An aspartate sits beside a run of hydrophobic helical residues on the NYN domain-containing protein, placing a negative charge between that patch and the neighboring strands. This surface is the target of a helical minibinder of 87 residues. All structures and outcomes described here come from computational prediction, and none has been tested by experiment.

Target sequence: MKISVFVDGANVFYMQKDELKWWINFEKLLRWIENRTGGEIIDAYYYVGEENPPDTRQQGFLTALADIGYSIITKELKIIVLDDGREIRKANLDIEIVLDMFNTIENYDMAILVSGDGDFERPLRLLRARGKRFMVMSTKRFIARELREVSGMHFVDFEDIRGEVQKET

Starting binder: MRSSSSSSRWERIRANREERLEAWKEWLRRNYGLDEDVSEDKMYRFILGLVKDLGLDLDSVVEKMRELFPKLDYESIVRRVKEELSR

The predicted pose of the binder on its target:
Amino acid sequence: MKISVFVDGANVFYMQKDELKWWINFEKLLRWIENRTGGEIIDAYYYVGEENPPDTRQQGFLTALADIGYSIITKELKIIVLDDGREIRKANLDIEIVLDMFNTIENYDMAILVSGDGDFERPLRLLRARGKRFMVMSTKRFIARELREVSGMHFVDFEDIRGEVQKET
Amino acid sequence: MRSSSSSSRWERIRANREERLEAWKEWLRRNYGLDEDVSEDKMYRFILGLVKDLGLDLDSVVEKMRELFPKLDYESIVRRVKEELSR
């Protein structure tokens, strides 16, 4: 069974920071996926907004992921200046993730989505209709209701596998 | 400093962006007939499909399509999509 992994970097970052309060070891994550499924990971993608100006900690992290074997997909963050002068930084890579899920659909039997974003509900329904299996990895408290519903028994809560995928410090 | 594998690896990661854009354009051309001469009406129907059938965010879809196919009037397309969704 061939597996492609799609990591929604921004979503997973906030899940780790705001909900889990611990960090995932993304190499252990790939090993856990293969052990759990009995499949072979043929591609792993990590989608993230690129800091501007560049952030050396982000660069170091992404380089480490690339060394592990992740394909890193970036998009420039948009800077939005609020009425009070604050700046917020946004990049939505949901389109890139969906395009890659379908662009590579003939390469895999199962898609692993690492995200809690409800925007993936309908794309996953289409993948299933096209004969592909999927798994969604997030947490029960962070995942959008509609994504949790479509994932059913194919949902994995990171709190349940902490001992297997937690980054050691 | 200039020697490092880390800095060189980062530049390769950035270079992949353009290759990704070309891969997406080719896939869209092959599967949906979206080429450099795509009509406004064909792009409208494609974007409407992404928003209506897949539930994707309209602003995000338009941003990506403008990057891939920059010569269209996306303000016109957005008005048509919003009008259709409001029926």

The aspartate is target Asp100, contacted by Arg20 and Trp24 of the binder's first helix. The binder's second and third helices reach toward target Pro123 and Ile95, respectively. Each mutant is made from, and compared with, the running best.

## Mutant 1: W27F, E63D

In the first helix, binder Trp27 rests against target Phe102 and Asn103; in the third, Glu63 pairs with target Lys78. The mutant ranks higher and becomes the running best. Asp63 keeps the salt bridge, while Phe27 retains the old contacts and adds target Leu99, suggesting that the smaller ring fits this patch better.

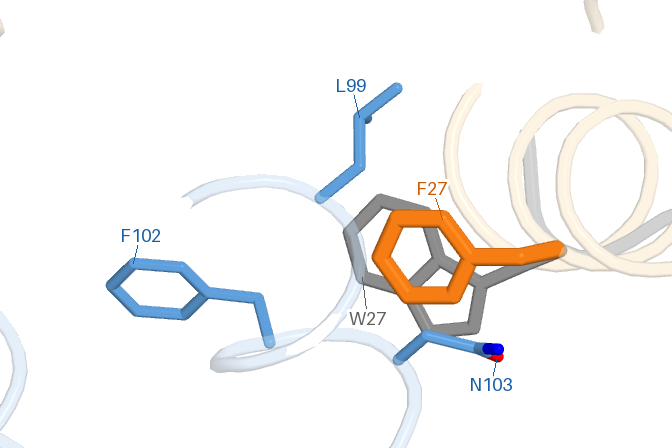
W27F beside target Leu99, Phe102 and Asn103, with the old side chain gray, the new one orange and target residues blue. Only one of the repeated predictions is pictured each time, with dashes for its possible hydrogen bonds; the discussion ignores those that don't recur across predictions.

## Mutant 2: W10F, F27I, L28M

Binder Trp10 lies against target Glu50, Gln59 and Leu62, Phe27 covers the patch just described, and Leu28 grazes target Leu99. The mutations are predicted to impair binding and are dropped. The binder shifts: Phe10 keeps only target Gln59, Ile27 only target Asn103, and Met28 has no stable partner. Reduced aromatic surface is a plausible cause.

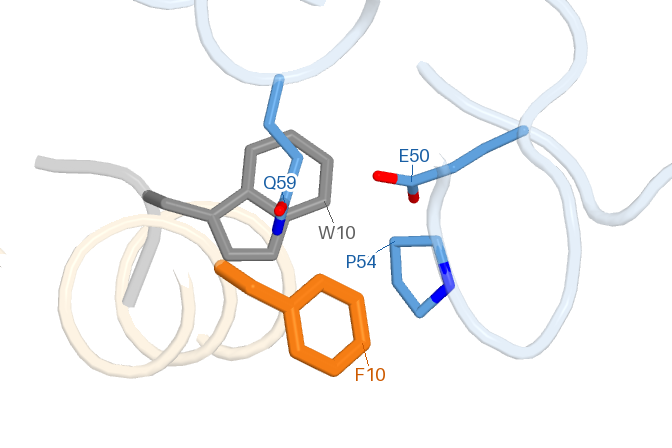
W10F near target Glu50, Pro54 and Gln59, with the old binder overlaid on the new pose.

## Mutant 3: R20M, W24R

Binder Arg20 forms a salt bridge with target Asp100, while Trp24 hydrogen-bonds to it and covers target Ile73, Glu96 and Leu99. This mutant comes out far behind in the prediction. Arg24 takes up a bridge to Asp100, but uncharged Met20 merely lies against it, and binder positions 24 and 27 lose target Leu99. Moving the charge apparently fails to offset these losses.

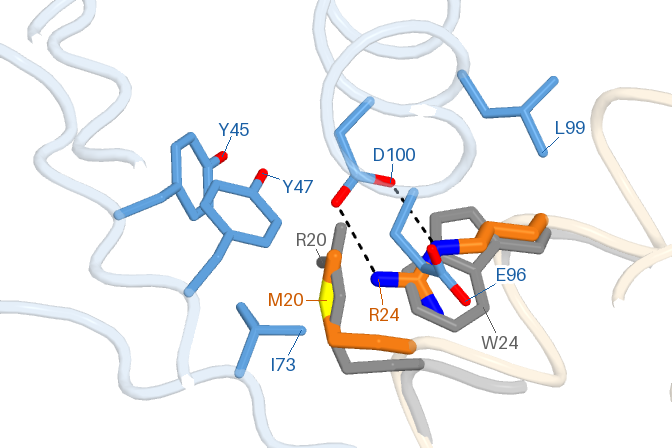
W24R and R20M around target Ile73, Glu96, Leu99 and Asp100.

## Mutant 4: I13T, R20N, V51I

Binder Ile13 touches target Ile72 and Arg20 bridges to target Asp100; Val51, in the second helix, has no regular contact. The combination ranks lower. Thr13 loses its hold, Asn20 only brushes target Ile73, and Ile51 scarcely reaches target Arg122. The smaller polar residues probably sacrifice both packing and charge pairing.

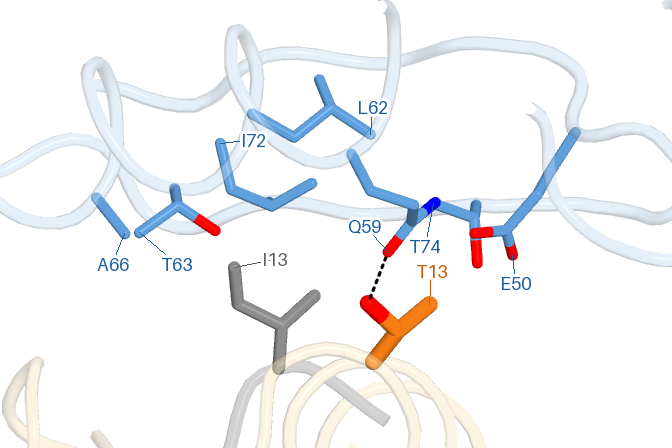
I13T near target Leu62, Ala66 and Ile72.

## Mutant 5: R20Y, L56I, V61M

Besides the bridging Arg20, the binder loses loop residue Leu56, which touches target Val98, and third-helix Val61, which grazes target Ile95. The result ranks far worse. Ile56 and Met61 both meet Ile95 and Tyr20 hydrogen-bonds to target Asp100, but the pose shifts and binder Arg17 loses target Glu50. A neutral hydrogen bond may be a poor substitute for the salt bridge.

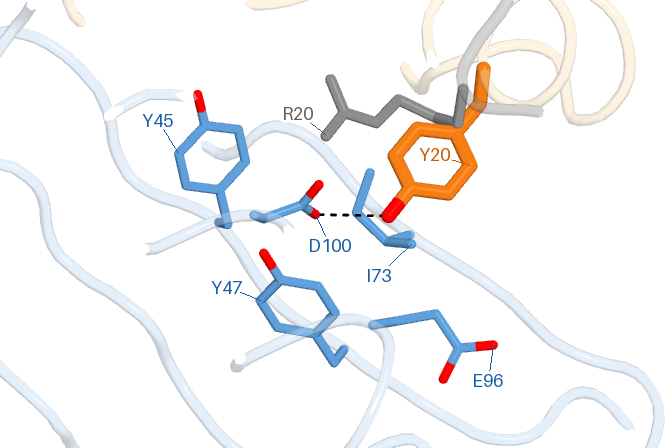
R20Y among target Tyr45, Tyr47, Ile73 and Asp100.

## Mutant 6: R12Q, R17N, V61A

Binder Arg12 has no stable partner, Arg17 engages target Glu50 and Thr74, and Val61 skims target Ile95. These mutations are predicted to improve binding and are carried forward. Asn17 keeps the Thr74 hydrogen bond without the Glu50 salt bridge, and binder Leu56 gains contact with Ile95. Positions 12 and 61 interact much as before, so the contacts do not clearly explain the gain.

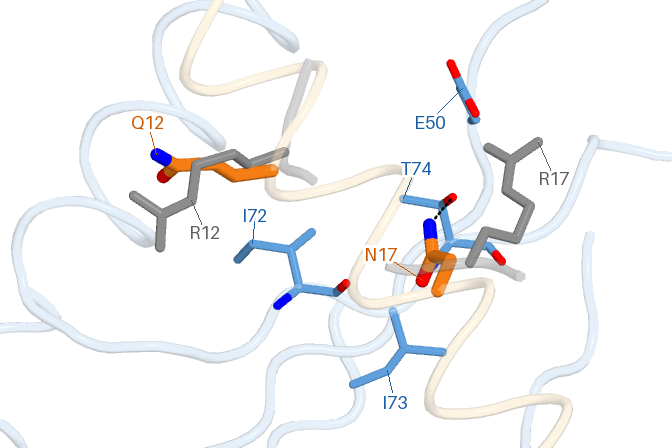
R17N and R12Q with target Glu50, Ile72, Ile73 and Thr74.

## Mutant 7: I13S, N17I, L54Q

Binder Ile13 and Asn17 hold the target strand at Ile72 and Thr74, while second-helix Leu54 lightly touches the region around target Pro123. By the score, the mutant is far inferior. It cannot be placed reliably on the target, so its contacts are unknown. Reversing the polarity of these positions may mismatch both regions.

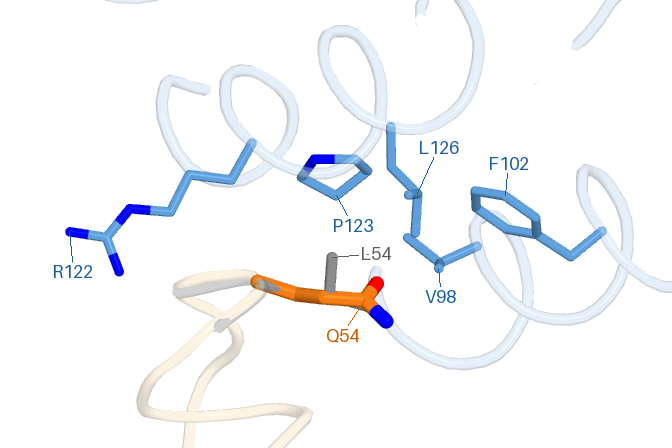
L54Q near target Arg122, Pro123 and Leu126.

## Mutant 8: I13L, R20E, F27L

Binder Ile13 meets target Ile72, Arg20 pairs with target Asp100, and Phe27 lies on target Phe102 and Asn103. The prediction puts this mutant far behind. Leu13 leaves Ile72, Leu27 keeps only Asn103, and the salt bridge disappears. Glu20 brings a negative charge near the target's aspartate, which is probably unfavorable.

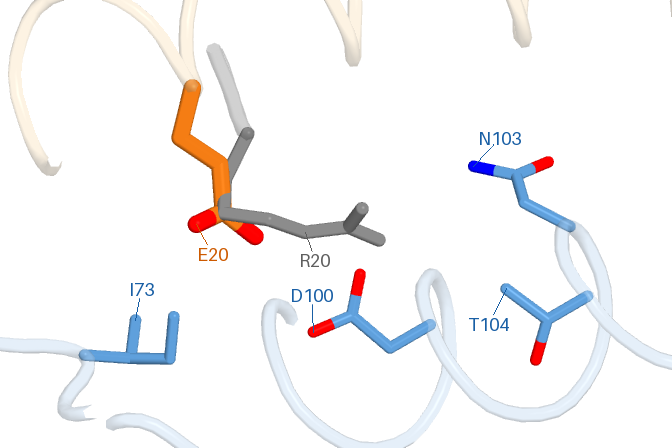
R20E with target Ile73, Asp100 and Asn103.

## Mutant 9: N16L, W24R, K64S

Binder Asn16 grazes target Ser71 and Ile72, Trp24 hydrogen-bonds to target Asp100, and third-helix Lys64 pairs with target Glu96. The mutant ranks far higher and becomes the running best.

Leu16 settles against target Ser71 and Ile73, and Ser64 hydrogen-bonds to target Lys75 and Glu96. Binder Asn17 now bonds to the backbone of target Ile72. Arg24 bridges to Asp100 while keeping contact with target Glu96 and Leu99. Unlike in mutant 3, binder Arg20 remains, suggesting that the aspartate favors both arginines together, although the accompanying mutations may also account for the gain.

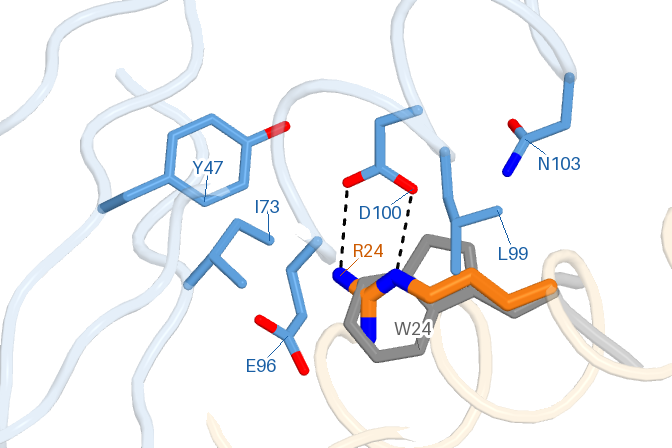
W24R beside target Glu96, Leu99 and Asp100.

## Mutant 10: R14L, R24Y, F27W

Binder Arg14 and Arg24 pair with target Glu50 and Asp100, respectively, and Phe27 touches target Leu99, Phe102 and Asn103. Binding is predicted to be greatly impaired. Both bridges vanish, and Trp27 loses Leu99 while hydrogen-bonding to Asn103. Lost charge pairing likely outweighs that new bond.

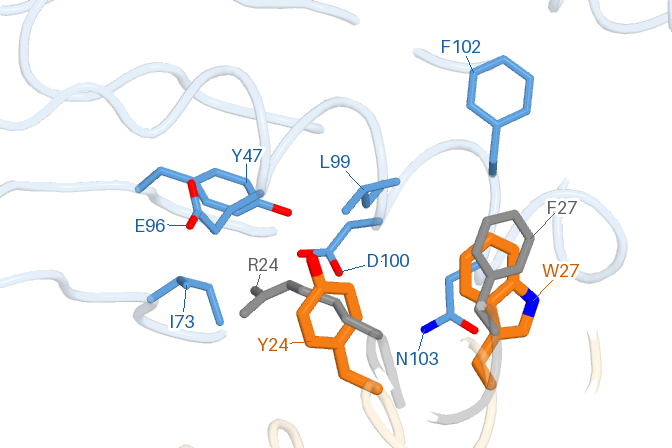
R24Y and F27W with target Leu99, Asp100, Phe102 and Asn103.

## Mutant 11: L54A, D57L, A61Q

Binder Leu54 rests on target Pro123 and Leu126, while Asp57 and Ala61 just reach target Asp119 and Ile95, respectively. This set ranks far lower. Leu57 and Gln61 press closer to those partners, but Ala54 loses Leu126 and only skims Pro123. Alanine may be too small for this hydrophobic spot, and leucine is a poor chemical match for an aspartate.

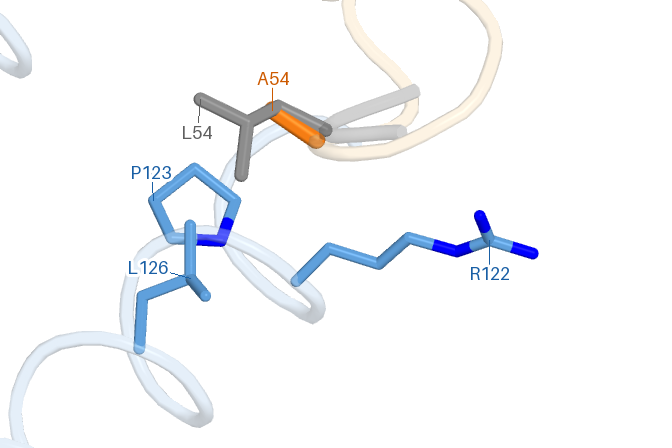
L54A opposite target Arg122, Pro123 and Leu126.

## Mutant 12: I13V, R24T

Binder Ile13 contacts target Ile72, and Arg24 spans target Glu96, Leu99 and Asp100. Shortening both gives a design far inferior by the score. Val13 still meets Ile72, whereas Thr24 hardly reaches the target helix, making the loss of arginine's length and charge the likelier cause.

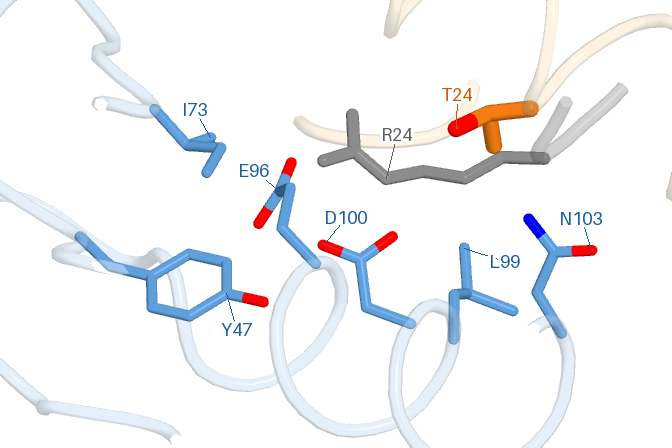
R24T near target Glu96, Leu99 and Asp100.

## Mutant 13: R9L, I13G

Binder Arg9 lies along target Thr63 and Ala66 and bridges to target Asp67; Ile13 sits on target Ile72. The pair ranks much worse. Leu9 retains only Thr63, and Gly13 leaves Ile72 nearly uncovered. Beyond these losses, glycine may destabilize the binder's helix.

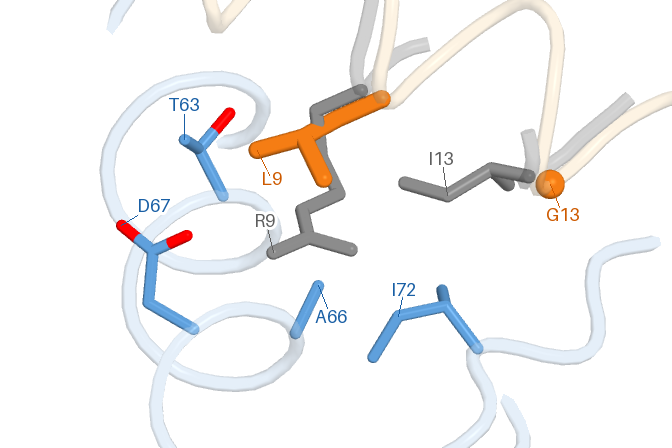
R9L and I13G with target Thr63, Ala66, Asp67 and Ile72.

## Mutant 14: W10H, R20Y, G55Y

Binder Trp10 engages target Gln59, Leu62 and Thr63, Arg20 bonds to target Asp100 and Asn103, and loop residue Gly55 brushes target Asp119 and Arg122. The mutant comes out far behind in the prediction. His10 loses Leu62 and Thr63, and Tyr20 bonds to target Ser71 instead. Tyr55 meets Arg122, but binder Lys52 loses its backbone hydrogen bond there. The new contacts seem not to compensate for the old.

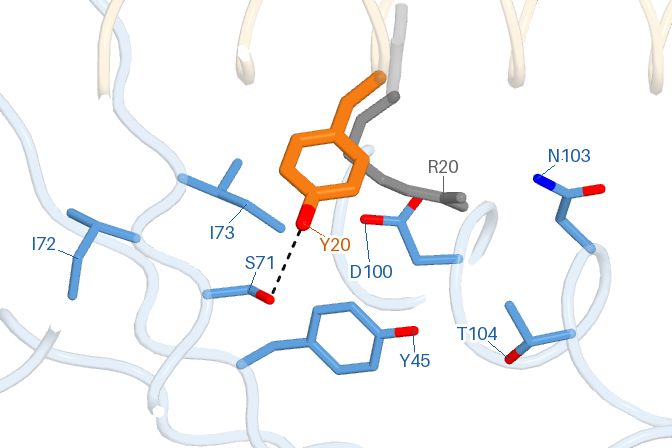
R20Y near target Ser71, Ile73, Asp100 and Asn103.

## Mutant 15: R14L, R24Q, D63Y

Binder Arg14, Arg24 and Asp63 form salt bridges with target Glu50, Asp100 and Lys78, respectively. Replacing them is predicted to impair binding severely. Gln24 hydrogen-bonds to Asp100 and Tyr63 lies against target Lys75 and Lys78, but the bridges are gone. As in mutants 10 and 12, binder Leu16 also loses its strand contacts, so removing Arg24 may loosen the first helix more widely.

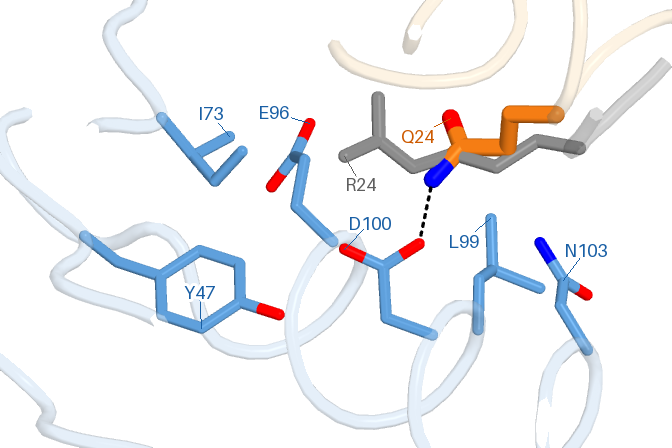
R24Q beside target Glu96, Leu99 and Asp100.

## Mutant 16: K52R, D63L

Binder Lys52 makes a backbone hydrogen bond with target Arg122, and Asp63 pairs with target Lys78. The mutant ranks about level, and the running best stands. Arg52 preserves the backbone bond, while Leu63 moves onto target Ile80, Ile88 and Lys90. This packing, with a new bridge from binder Glu67 to target Lys75, may balance the lost pairing.

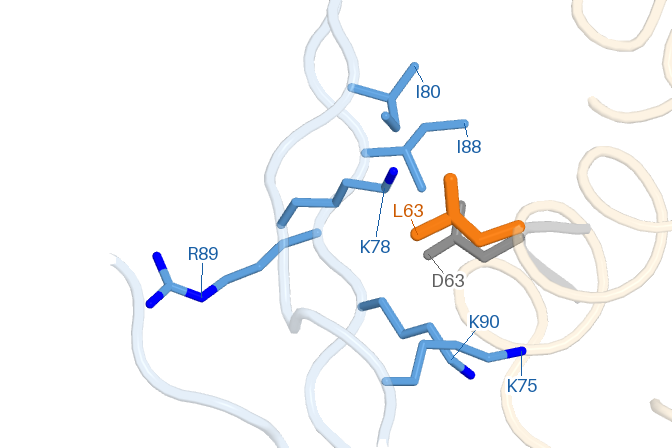
D63L among target Lys78, Ile80, Ile88 and Lys90.

## The resulting design

The overall best is mutant 9, which carries R12Q, N16L, R17N, W24R, W27F, V61A, E63D and K64S. It ranks far above the starting binder, and its interface is predicted with confidence.

Final binder: MRSSSSSSRWEQIRALNEERLEARKEFLRRNYGLDEDVSEDKMYRFILGLVKDLGLDLDSAVDSMRELFPKLDYESIVRRVKEELSR

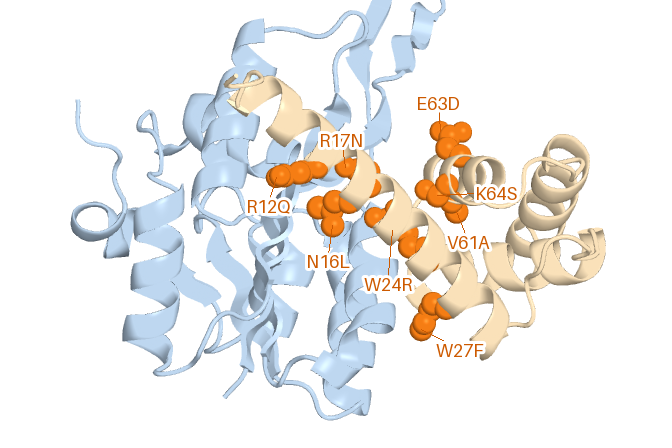
The final complex, with the target pale blue, the binder pale orange and side chains that differ from the start as orange spheres.

## What the predictions favor

Because mutations were made in groups, preferences at single positions are inferences. The predictions favor a first helix that meets the target's acids with arginines: binder positions 20 and 24 at target Asp100, position 9 at Asp67 and position 14 at Glu50. Among these charges they favor close packing, with binder Trp10 on target Leu62, Ile13 and Leu16 along the target strand, and Phe27 on target Leu99 and Phe102.

Elsewhere, binder Leu54 appears suited to target Pro123 and Leu126. Short hydrogen-bonding side chains suffice at binder positions 17 and 64, so not every salt bridge is needed, and positions 52 and 63 tolerate some change. The predictions disfavor neutral or acidic residues at binder position 20, neutral replacements for Arg24, and smaller or more polar side chains at positions 10, 13 and 54.